# Single-residue changes in a nanobody modelled against a ketopantoate reductase C-terminal domain-containing protein

The target was a ketopantoate reductase C-terminal domain-containing protein from an unclassified Bradyrhizobium.

Target sequence: TANIDGVQWGKLIVNLNNALNALSNIPLRQQLAQRGWRQLFADQMAEGLAAVRAEGIAPVSPTPLPSSWMPHLLRLPDTLFGMLLGRTMKIDPEARSSMWEDLQRRRRTEIDYLQGVITAIADRRGLEAPLSRRIIALIRKAEADGKGSPGLTPEQIRAASS

Starting nanobody, numbered sequentially along the chain: QVQLVESGGGLVQPRGSLRLSCAASGFTVDDADMSWYRQAPGKEREMVSTIYVFDGGINYSDSVKGRFTISRDNAKNTVYLHMNSLKPEDTAVYYCNAELGYSNPWGQGTQVTVSS

Predicted complex (target, then binder):
Amino acid sequence: TANIDGVQWGKLIVNLNNALNALSNIPLRQQLAQRGWRQLFADQMAEGLAAVRAEGIAPVSPTPLPSSWMPHLLRLPDTLFGMLLGRTMKIDPEARSSMWEDLQRRRRTEIDYLQGVITAIADRRGLEAPLSRRIIALIRKAEADGKGSPGLTPEQIRAASS
Amino acid sequence: QVQLVESGGGLVQPRGSLRLSCAASGFTVDDADMSWYRQAPGKEREMVSTIYVFDGGINYSDSVKGRFTISRDNAKNTVYLHMNSLKPEDTAVYYCNAELGYSNPWGQGTQVTVSS
């Protein structure tokens, strides 16, 4: 295609939720049903989008809407978001991220290839990526503890030191 | 047929001004995130400015803040980059980019040369 790198970067932006799902210890559908989790995901997307664009990359949205719409849609109240999601996505009620599975099996996660890419760009470009750094620290702690997902709430993630 | 056509590049003296235009067809510019990128010889492409569709928010790279202004004219279906206080370091091919859903077309670019 005319923009294969953009497609891969667009997928990376959406996949930044894998770490949040892994920390939550709840299925993806349940995670996305809760506004607190969607607001964290929206903040993470915004951080990722800013970094990717600063790197000179125009990500291709994996949806029919521009990438900048997704953070706004994620921040909608639960009822409005539920009506939108129910019409456009069918998510297995038991589905969880592959990163959650890695934690459960005491395997090294792909955090370096997800949030780690965002922080690497931020370091080179002089940008701030505080949420990405915090999520990396939480995932690395979970890896080191070897007890699977820590089952954190959005409030606990926002309160954690990076 | 989605298409972006840049115009307005050229040779300009330092401290001069130029206005680049990006005329869109096949979609309306208020349905897309519209961006300007540039690539100087031997350098990686970099973002210059983006105007976001959802809230009209604008982002500029640090290297152009205060000197360049992005704007959108929905009636003409065109995005502009007003470049002031130009420096030799601004010499590059400037590309327009639109982010739609599933696609993000690019223009073919317009050369801006600031004499040293």

All structures were predicted, and the binding outcomes came from scoring their interfaces rather than from measurement.

Trial 1. The first change put glutamate in place of Asp55, a residue in the binder's CDR2 loop that only grazed the target's His72. Predicted binding was reduced, and the starting design remained the incumbent. The variant could not be placed on the target with confidence. Since glutamate keeps the negative charge and adds a methylene group, the extra length may have been the difficulty, although so faint a contact offered little explanation.

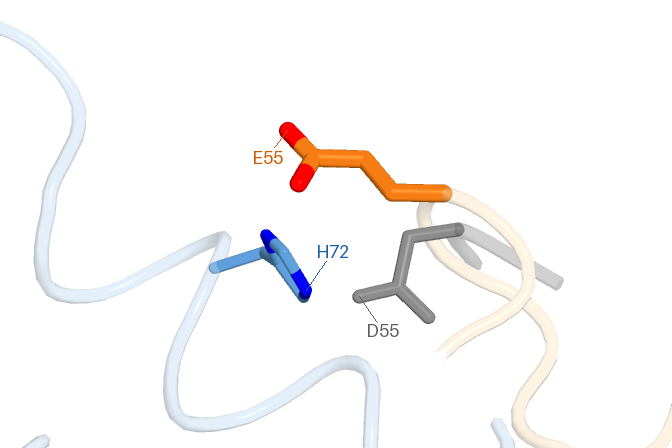
Glutamate (orange) in place of the binder's Asp55 (gray), with the target's His72 in blue. Dashes in these pictures mark polar contacts in a single prediction; the text counts only contacts that most of the models share.

Trial 2. Lysine was tried in place of Tyr52, a CDR2 residue that rested against the target's Ser68. The variant was inferior by the score and was set aside. No reliable binding arrangement emerged. Lysine exchanges a neutral ring for a flexible, positively charged chain, which may have been poorly suited to a site near the target's Arg53, itself positive.

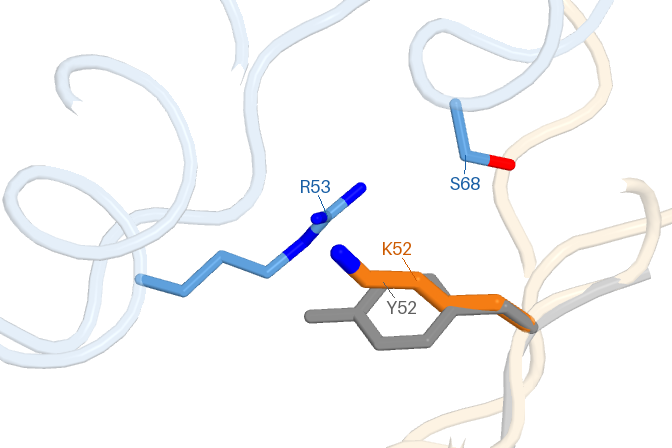
Lysine in place of Tyr52, overlaid on the earlier design's pose, with target residues Arg53 and Ser68.

Trial 3. At the same position, tryptophan in place of Tyr52 enlarged the aromatic side chain that lay on the target's Ser68. This change was predicted to be deleterious, so tyrosine stayed. The position of the bound variant was uncertain. Aromatic character alone was apparently insufficient, and the fused rings of tryptophan may have needed more room than the site offered.

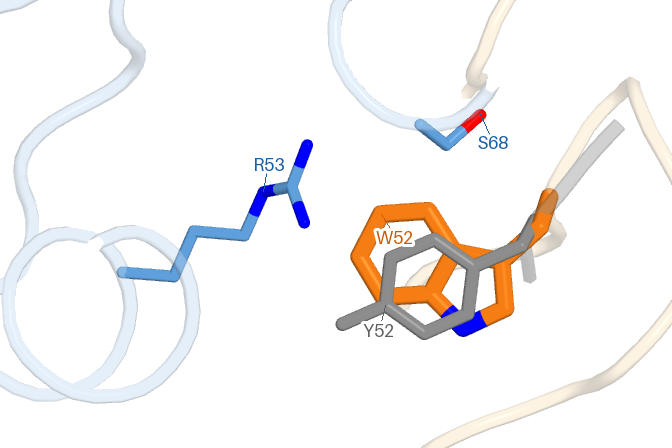
Tryptophan in place of Tyr52, shown with Arg53 and Ser68 of the target.

Trial 4. Threonine in place of Asp55 removed the charge from the CDR2 residue that brushed the target's His72. Predicted binding was essentially unchanged, and the incumbent was retained. Thr55 made fuller contact with His72, without evident gain. Together with trial 1, this suggested that the position did not need a negative charge and accepted a short side chain more readily than a longer one.

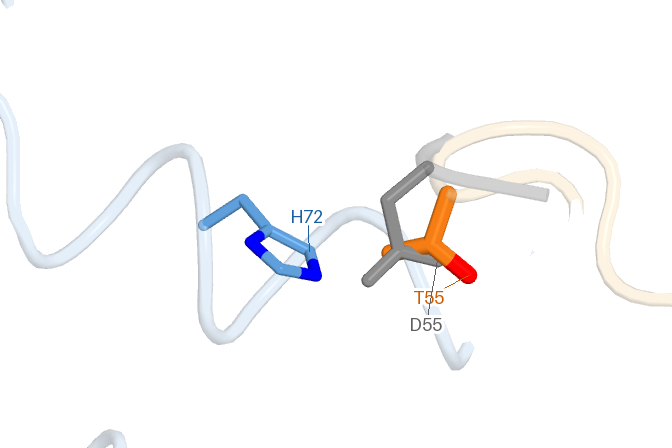
Threonine in place of Asp55, beside the target's His72.

Trial 5. The binder received glutamate in place of Thr50, a CDR2 residue in marginal contact with the target's Arg53. The change was predicted to be neutral and was not adopted. Glu50 lay against Arg53 and formed a salt bridge with it, while the binder's Asp33 gained contact with the target's Pro66 and a hydrogen bond to the backbone of its Ser68. Arg53 was already paired with the binder's Asp33 and Glu99, so a third acidic partner may have added too little to outweigh the cost of crowding like charges.

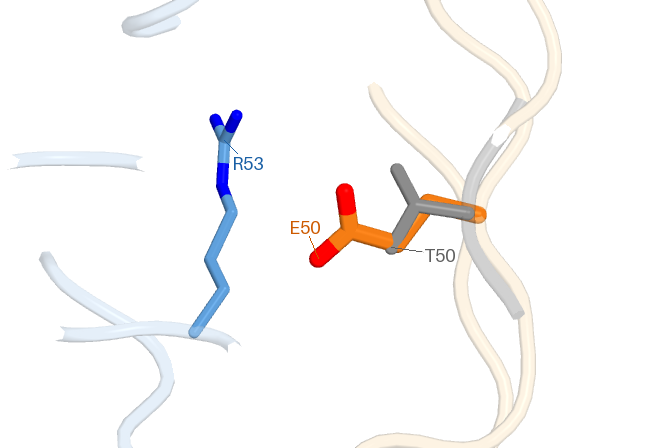
Glutamate in place of Thr50, with the target's Arg53.

Trial 6. In CDR1, glutamate was introduced in place of Asp33, which formed a salt bridge with the target's Arg53 and a hydrogen bond to its Ser68. The modelled interface deteriorated sharply, and aspartate was kept. The prediction gave no dependable placement for the variant. Because the charge was conserved, the result pointed to geometry, with the shorter aspartate probably better matched to the space between its partners.

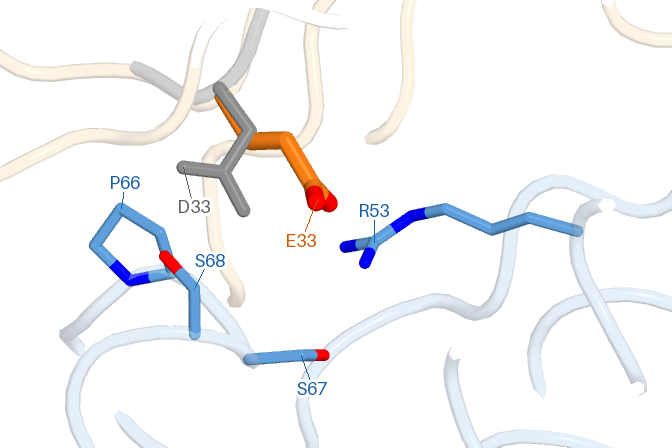
Glutamate in place of Asp33, superimposed on the earlier design's pose, with target residues Arg53, Pro66, Ser67 and Ser68.

Trial 7. Arginine in place of Glu99 reversed a charge in CDR3. The glutamate had formed a salt bridge with the target's Arg53, lain against its Pro66 and Ser67, and hydrogen-bonded to both the side chain and backbone of Ser67. The change was expected to reduce affinity greatly and was rejected. No confident model of the complex was obtained. The likely cause was that a bulky cation now faced Arg53, turning attraction into repulsion while also removing a hydrogen-bond acceptor.

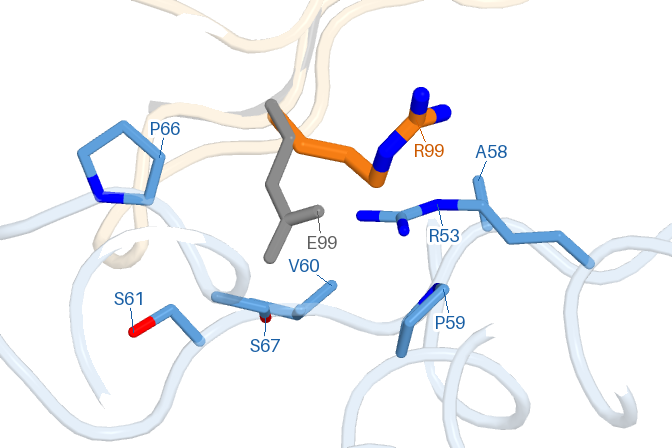
Arginine in place of Glu99, overlaid on the earlier design's pose, with target residues including Arg53, Pro59, Pro66 and Ser67.

Trial 8. Serine was placed in CDR2 in place of Val53, whose branched, nonpolar side chain sat against the target's Pro66 and Trp69. The modelled interface improved markedly, and this variant became the incumbent. Ser53 formed a hydrogen bond to Trp69. Elsewhere, the binder's Glu99 gained contact with the target's Ala58 but lost its bond to the Ser67 backbone, and the binder's Tyr37 lost both its packing and its hydrogen bond with the target's Ile57. A small hydroxyl-bearing residue appeared to suit this site better than valine, plausibly because tryptophan offers a polar ring NH as well as a hydrophobic surface.

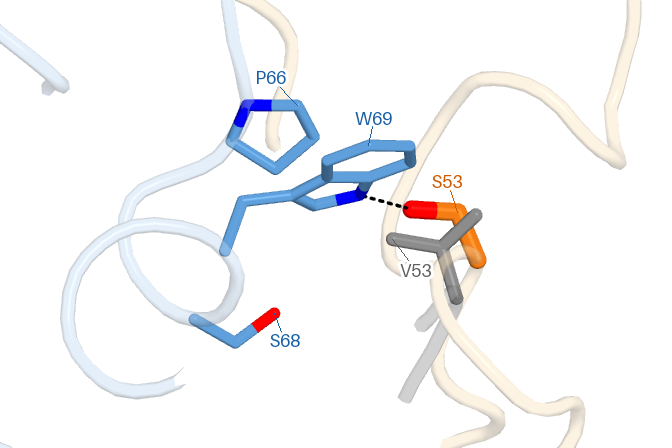
Serine in place of Val53, with Pro66, Ser68 and Trp69 of the target.

Trial 9. With Ser53 carried forward, isoleucine was tested in place of Asp31, a CDR1 residue that only skimmed the target's Pro66. The variant was about level with the incumbent by the score and did not replace it. Ile31 likewise made scant contact with Pro66. The binder's Asp33 gained contact with that proline and its Tyr37 recovered both interactions with the target's Ile57, whereas its Glu99 lost contact with the target's Ala58. Position 31 seemed too peripheral for a hydrophobic side chain to bury useful surface.

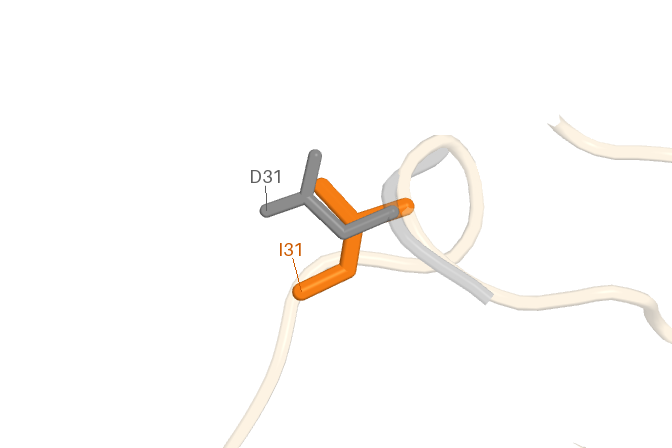
Isoleucine in place of Asp31, with no target residue near enough to be drawn.

Trial 10. Lysine in place of Tyr52 was examined again, now next to Ser53, in a design where the tyrosine still leaned on the target's Ser68. Predicted binding was greatly reduced, leaving the incumbent as it was. As in trial 2, the variant had no well-defined position on the target. The recurrence supported the inference that a long, positive side chain was unwelcome near the target's Arg53.

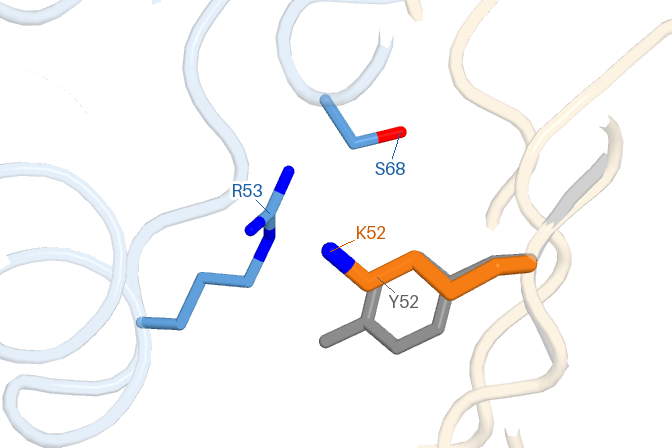
Lysine in place of Tyr52, laid over the earlier design's pose, with the target's Arg53 and Ser68.

Trial 11. Histidine was substituted in place of Gly101, a CDR3 residue that lightly touched the target's Ser61 and the stretch from Thr63 to Pro66. The change was predicted to be strongly deleterious, and glycine was retained. The complex could not be modelled with confidence. Having no side chain, glycine can lie close to another chain and adopt unusual backbone angles. An imidazole ring probably obstructed that approach, on which the backbone hydrogen bonds of the binder's adjacent Tyr102 may have depended.

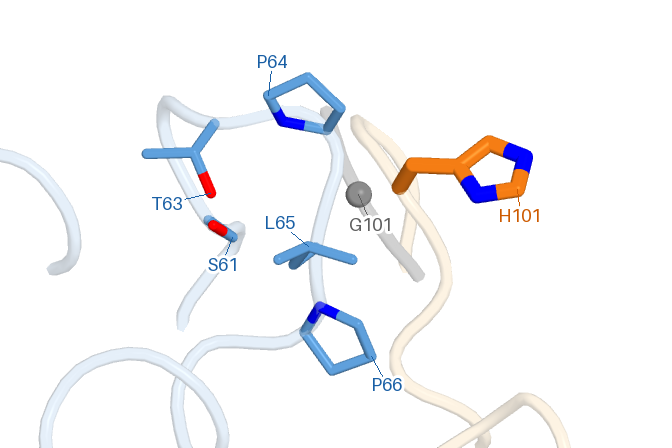
Histidine in place of Gly101, with target residues Ser61, Thr63, Pro64, Leu65 and Pro66.

Trial 12. Further along CDR3, serine was put in place of Asn104, which hydrogen-bonded to the backbone of the target's Ala58 and lay against its Val60. This change was expected to enhance affinity, and the design with both Ser53 and Ser104 became the incumbent. Ser104 itself made only glancing contact with the target's Ala58, Pro59 and Val60. However, the binder's Tyr37 regained its bond to the backbone of the target's Ile57, and the binder's Met47 and Glu99 came to rest on the target's Arg53 and Pro59, respectively. The benefit may therefore have been indirect, with a smaller side chain letting the surrounding surfaces settle together.

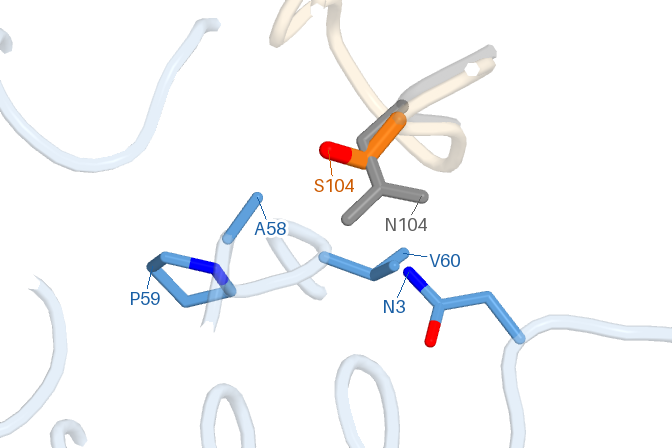
Serine in place of Asn104, with the target's Asn3, Ala58, Pro59 and Val60.

Trial 13. Isoleucine in place of Asp31 was retested in the new incumbent, where the aspartate still scarcely reached the target's Pro66. This time the variant was inferior by the score, and it was discarded. Ile31 stayed at the fringe of Pro66, and no other interaction was gained or lost. The contacts explained neither the decline nor the difference from trial 9.

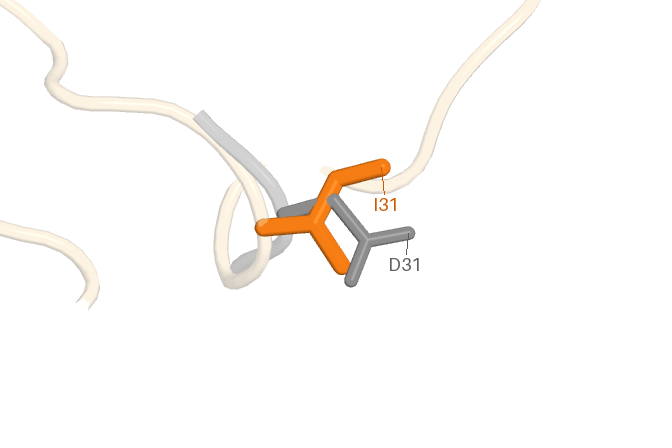
Isoleucine in place of the binder's Asp31, with no target residue within drawing range.

Trial 14. Asparagine in place of Tyr52 exchanged the ring that lay on the target's Ser68 for a small, neutral amide. The modelled interface neither improved nor deteriorated appreciably, and the incumbent kept its tyrosine. Asn52 preserved the contact with Ser68, while the binder's Asp33 added packing against the target's Pro66 and a hydrogen bond to the Ser68 backbone. An aromatic ring thus appeared dispensable. Across the variants tried, the position seemed to accept uncharged side chains no larger than tyrosine.

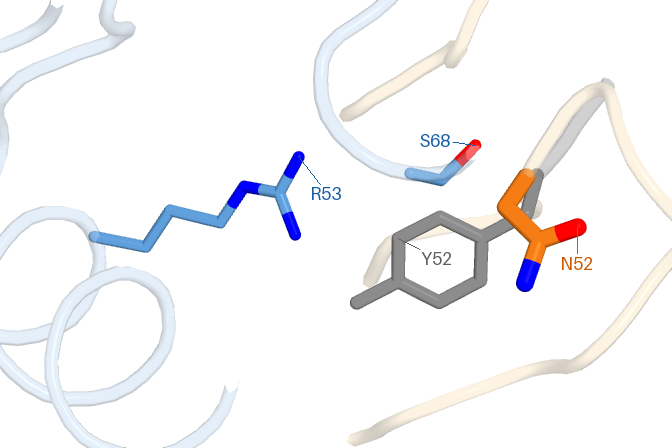
Asparagine in place of Tyr52, with target residues Arg53 and Ser68.

Trial 15. Glycine was tried in place of Tyr102 in CDR3. This tyrosine lay along the target's Pro62, Thr63 and Pro64, and its backbone hydrogen-bonded to the backbones of the target's Ser61 and Thr63. Predicted binding was reduced, so the change was not kept. Gly102 maintained the backbone bonds but lost the packing. The side chain therefore seemed to contribute in its own right, consistent with the tendency of aromatic rings to stack against prolines, although added loop flexibility could also have played a part.

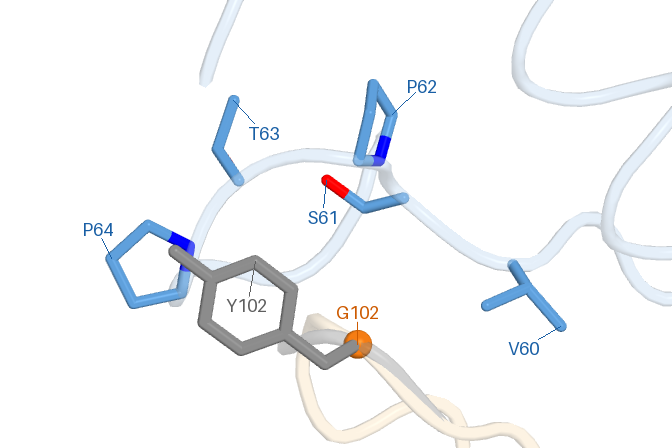
Glycine in place of Tyr102, with the target segment from Val60 to Pro64.

Trial 16. Valine in place of Leu100 shortened a CDR3 side chain that made only light contact with the target's Ser61, Leu65 and Pro66. The modelled interface deteriorated, and leucine remained. Val100 had no consistent contact with the target, and the binder's Tyr102 lost its backbone bonds to the target's Ser61 and Thr63. The binder's Glu99 traded contact with the target's Pro59 for a bond to the Ser61 backbone, while the binder's Asp33 gained contact with Pro66. Valine branches close to the main chain and may have reshaped the loop enough to disrupt its backbone pairing.

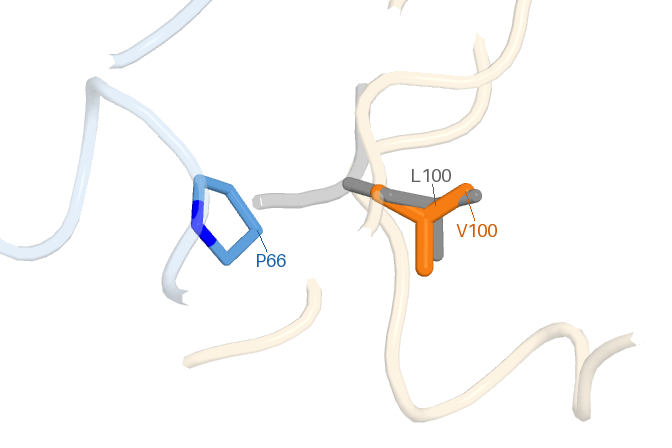
Valine in place of Leu100, with the target's Pro66.

Trial 17. Glutamate in place of Asp33 was repeated with both serines present. The aspartate still made its salt bridge with the target's Arg53 and its hydrogen bond to the target's Ser68. By the score the variant was far inferior, and the incumbent stood. Glu33 reproduced both interactions and also pressed against the target's Pro66 and Ser68, so the contacts alone did not account for the loss. Fitting a longer side chain between the same partners may have introduced strain, an interpretation that also suited trial 6.

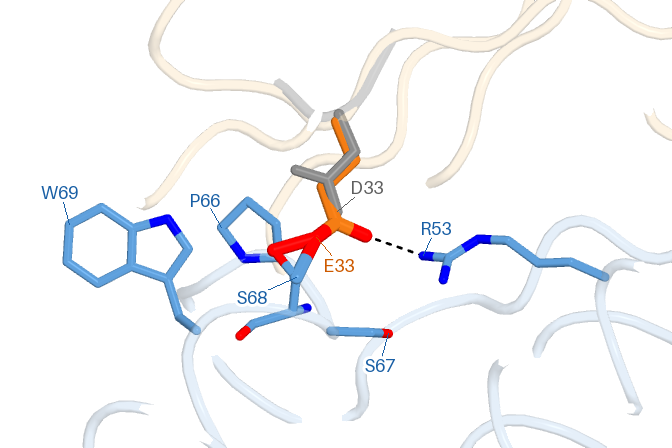
Glutamate in place of Asp33, with the target's Arg53 and its segment from Pro66 to Trp69.

The best design overall came from trial 12 and carried serine in place of Val53 and serine in place of Asn104. It was far superior to the starting nanobody by the score, and its interface was predicted with moderate confidence.

Final nanobody: QVQLVESGGGLVQPRGSLRLSCAASGFTVDDADMSWYRQAPGKEREMVSTIYSFDGGINYSDSVKGRFTISRDNAKNTVYLHMNSLKPEDTAVYYCNAELGYSSPWGQGTQVTVSS

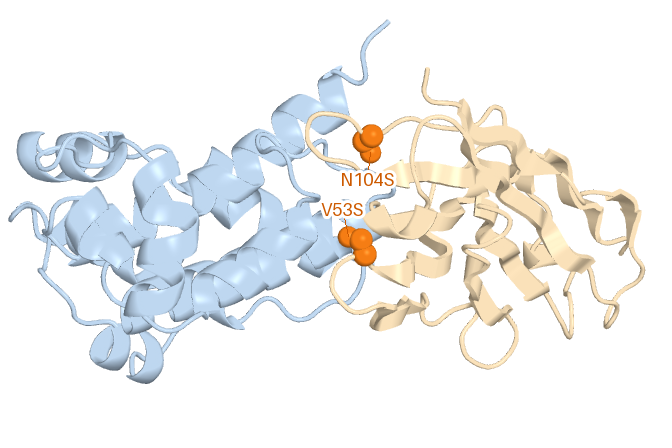
The whole final complex, with the target in pale blue, the binder in pale orange and the side chains that differ from the start as orange spheres.

Against this target, the predictions favored a binder that met the target's Arg53 with acidic side chains at positions 33 and 99, with aspartate preferred to glutamate at 33. Along the target's proline-rich stretch from Ser61 to Pro66, they favored a CDR3 able to pair backbone to backbone, with leucine at 100, glycine at 101 and a tyrosine ring at 102. Small polar residues were preferred at binder positions 53, where serine bonded to the target's Trp69, and 104, where it seemed to make room for other contacts. The rest of the modelled interface was never varied: the binder's Phe54 lay on the target's Trp69 and His72, while its framework residues Tyr37, Arg45, Met47 and Trp106 together engaged the target's Arg53 and Gly56 to Ala58.

The predictions disfavored positive charge at binder positions 52 and 99, added bulk at 52 and 101, and lengthening of the aspartates at 33 and 55. Isoleucine at the peripheral position 31 was at best neutral, and a further acid at 50 brought no predicted gain despite its new salt bridge. Overall, they favored side chains of suitable size and charge over the simple addition of contacts.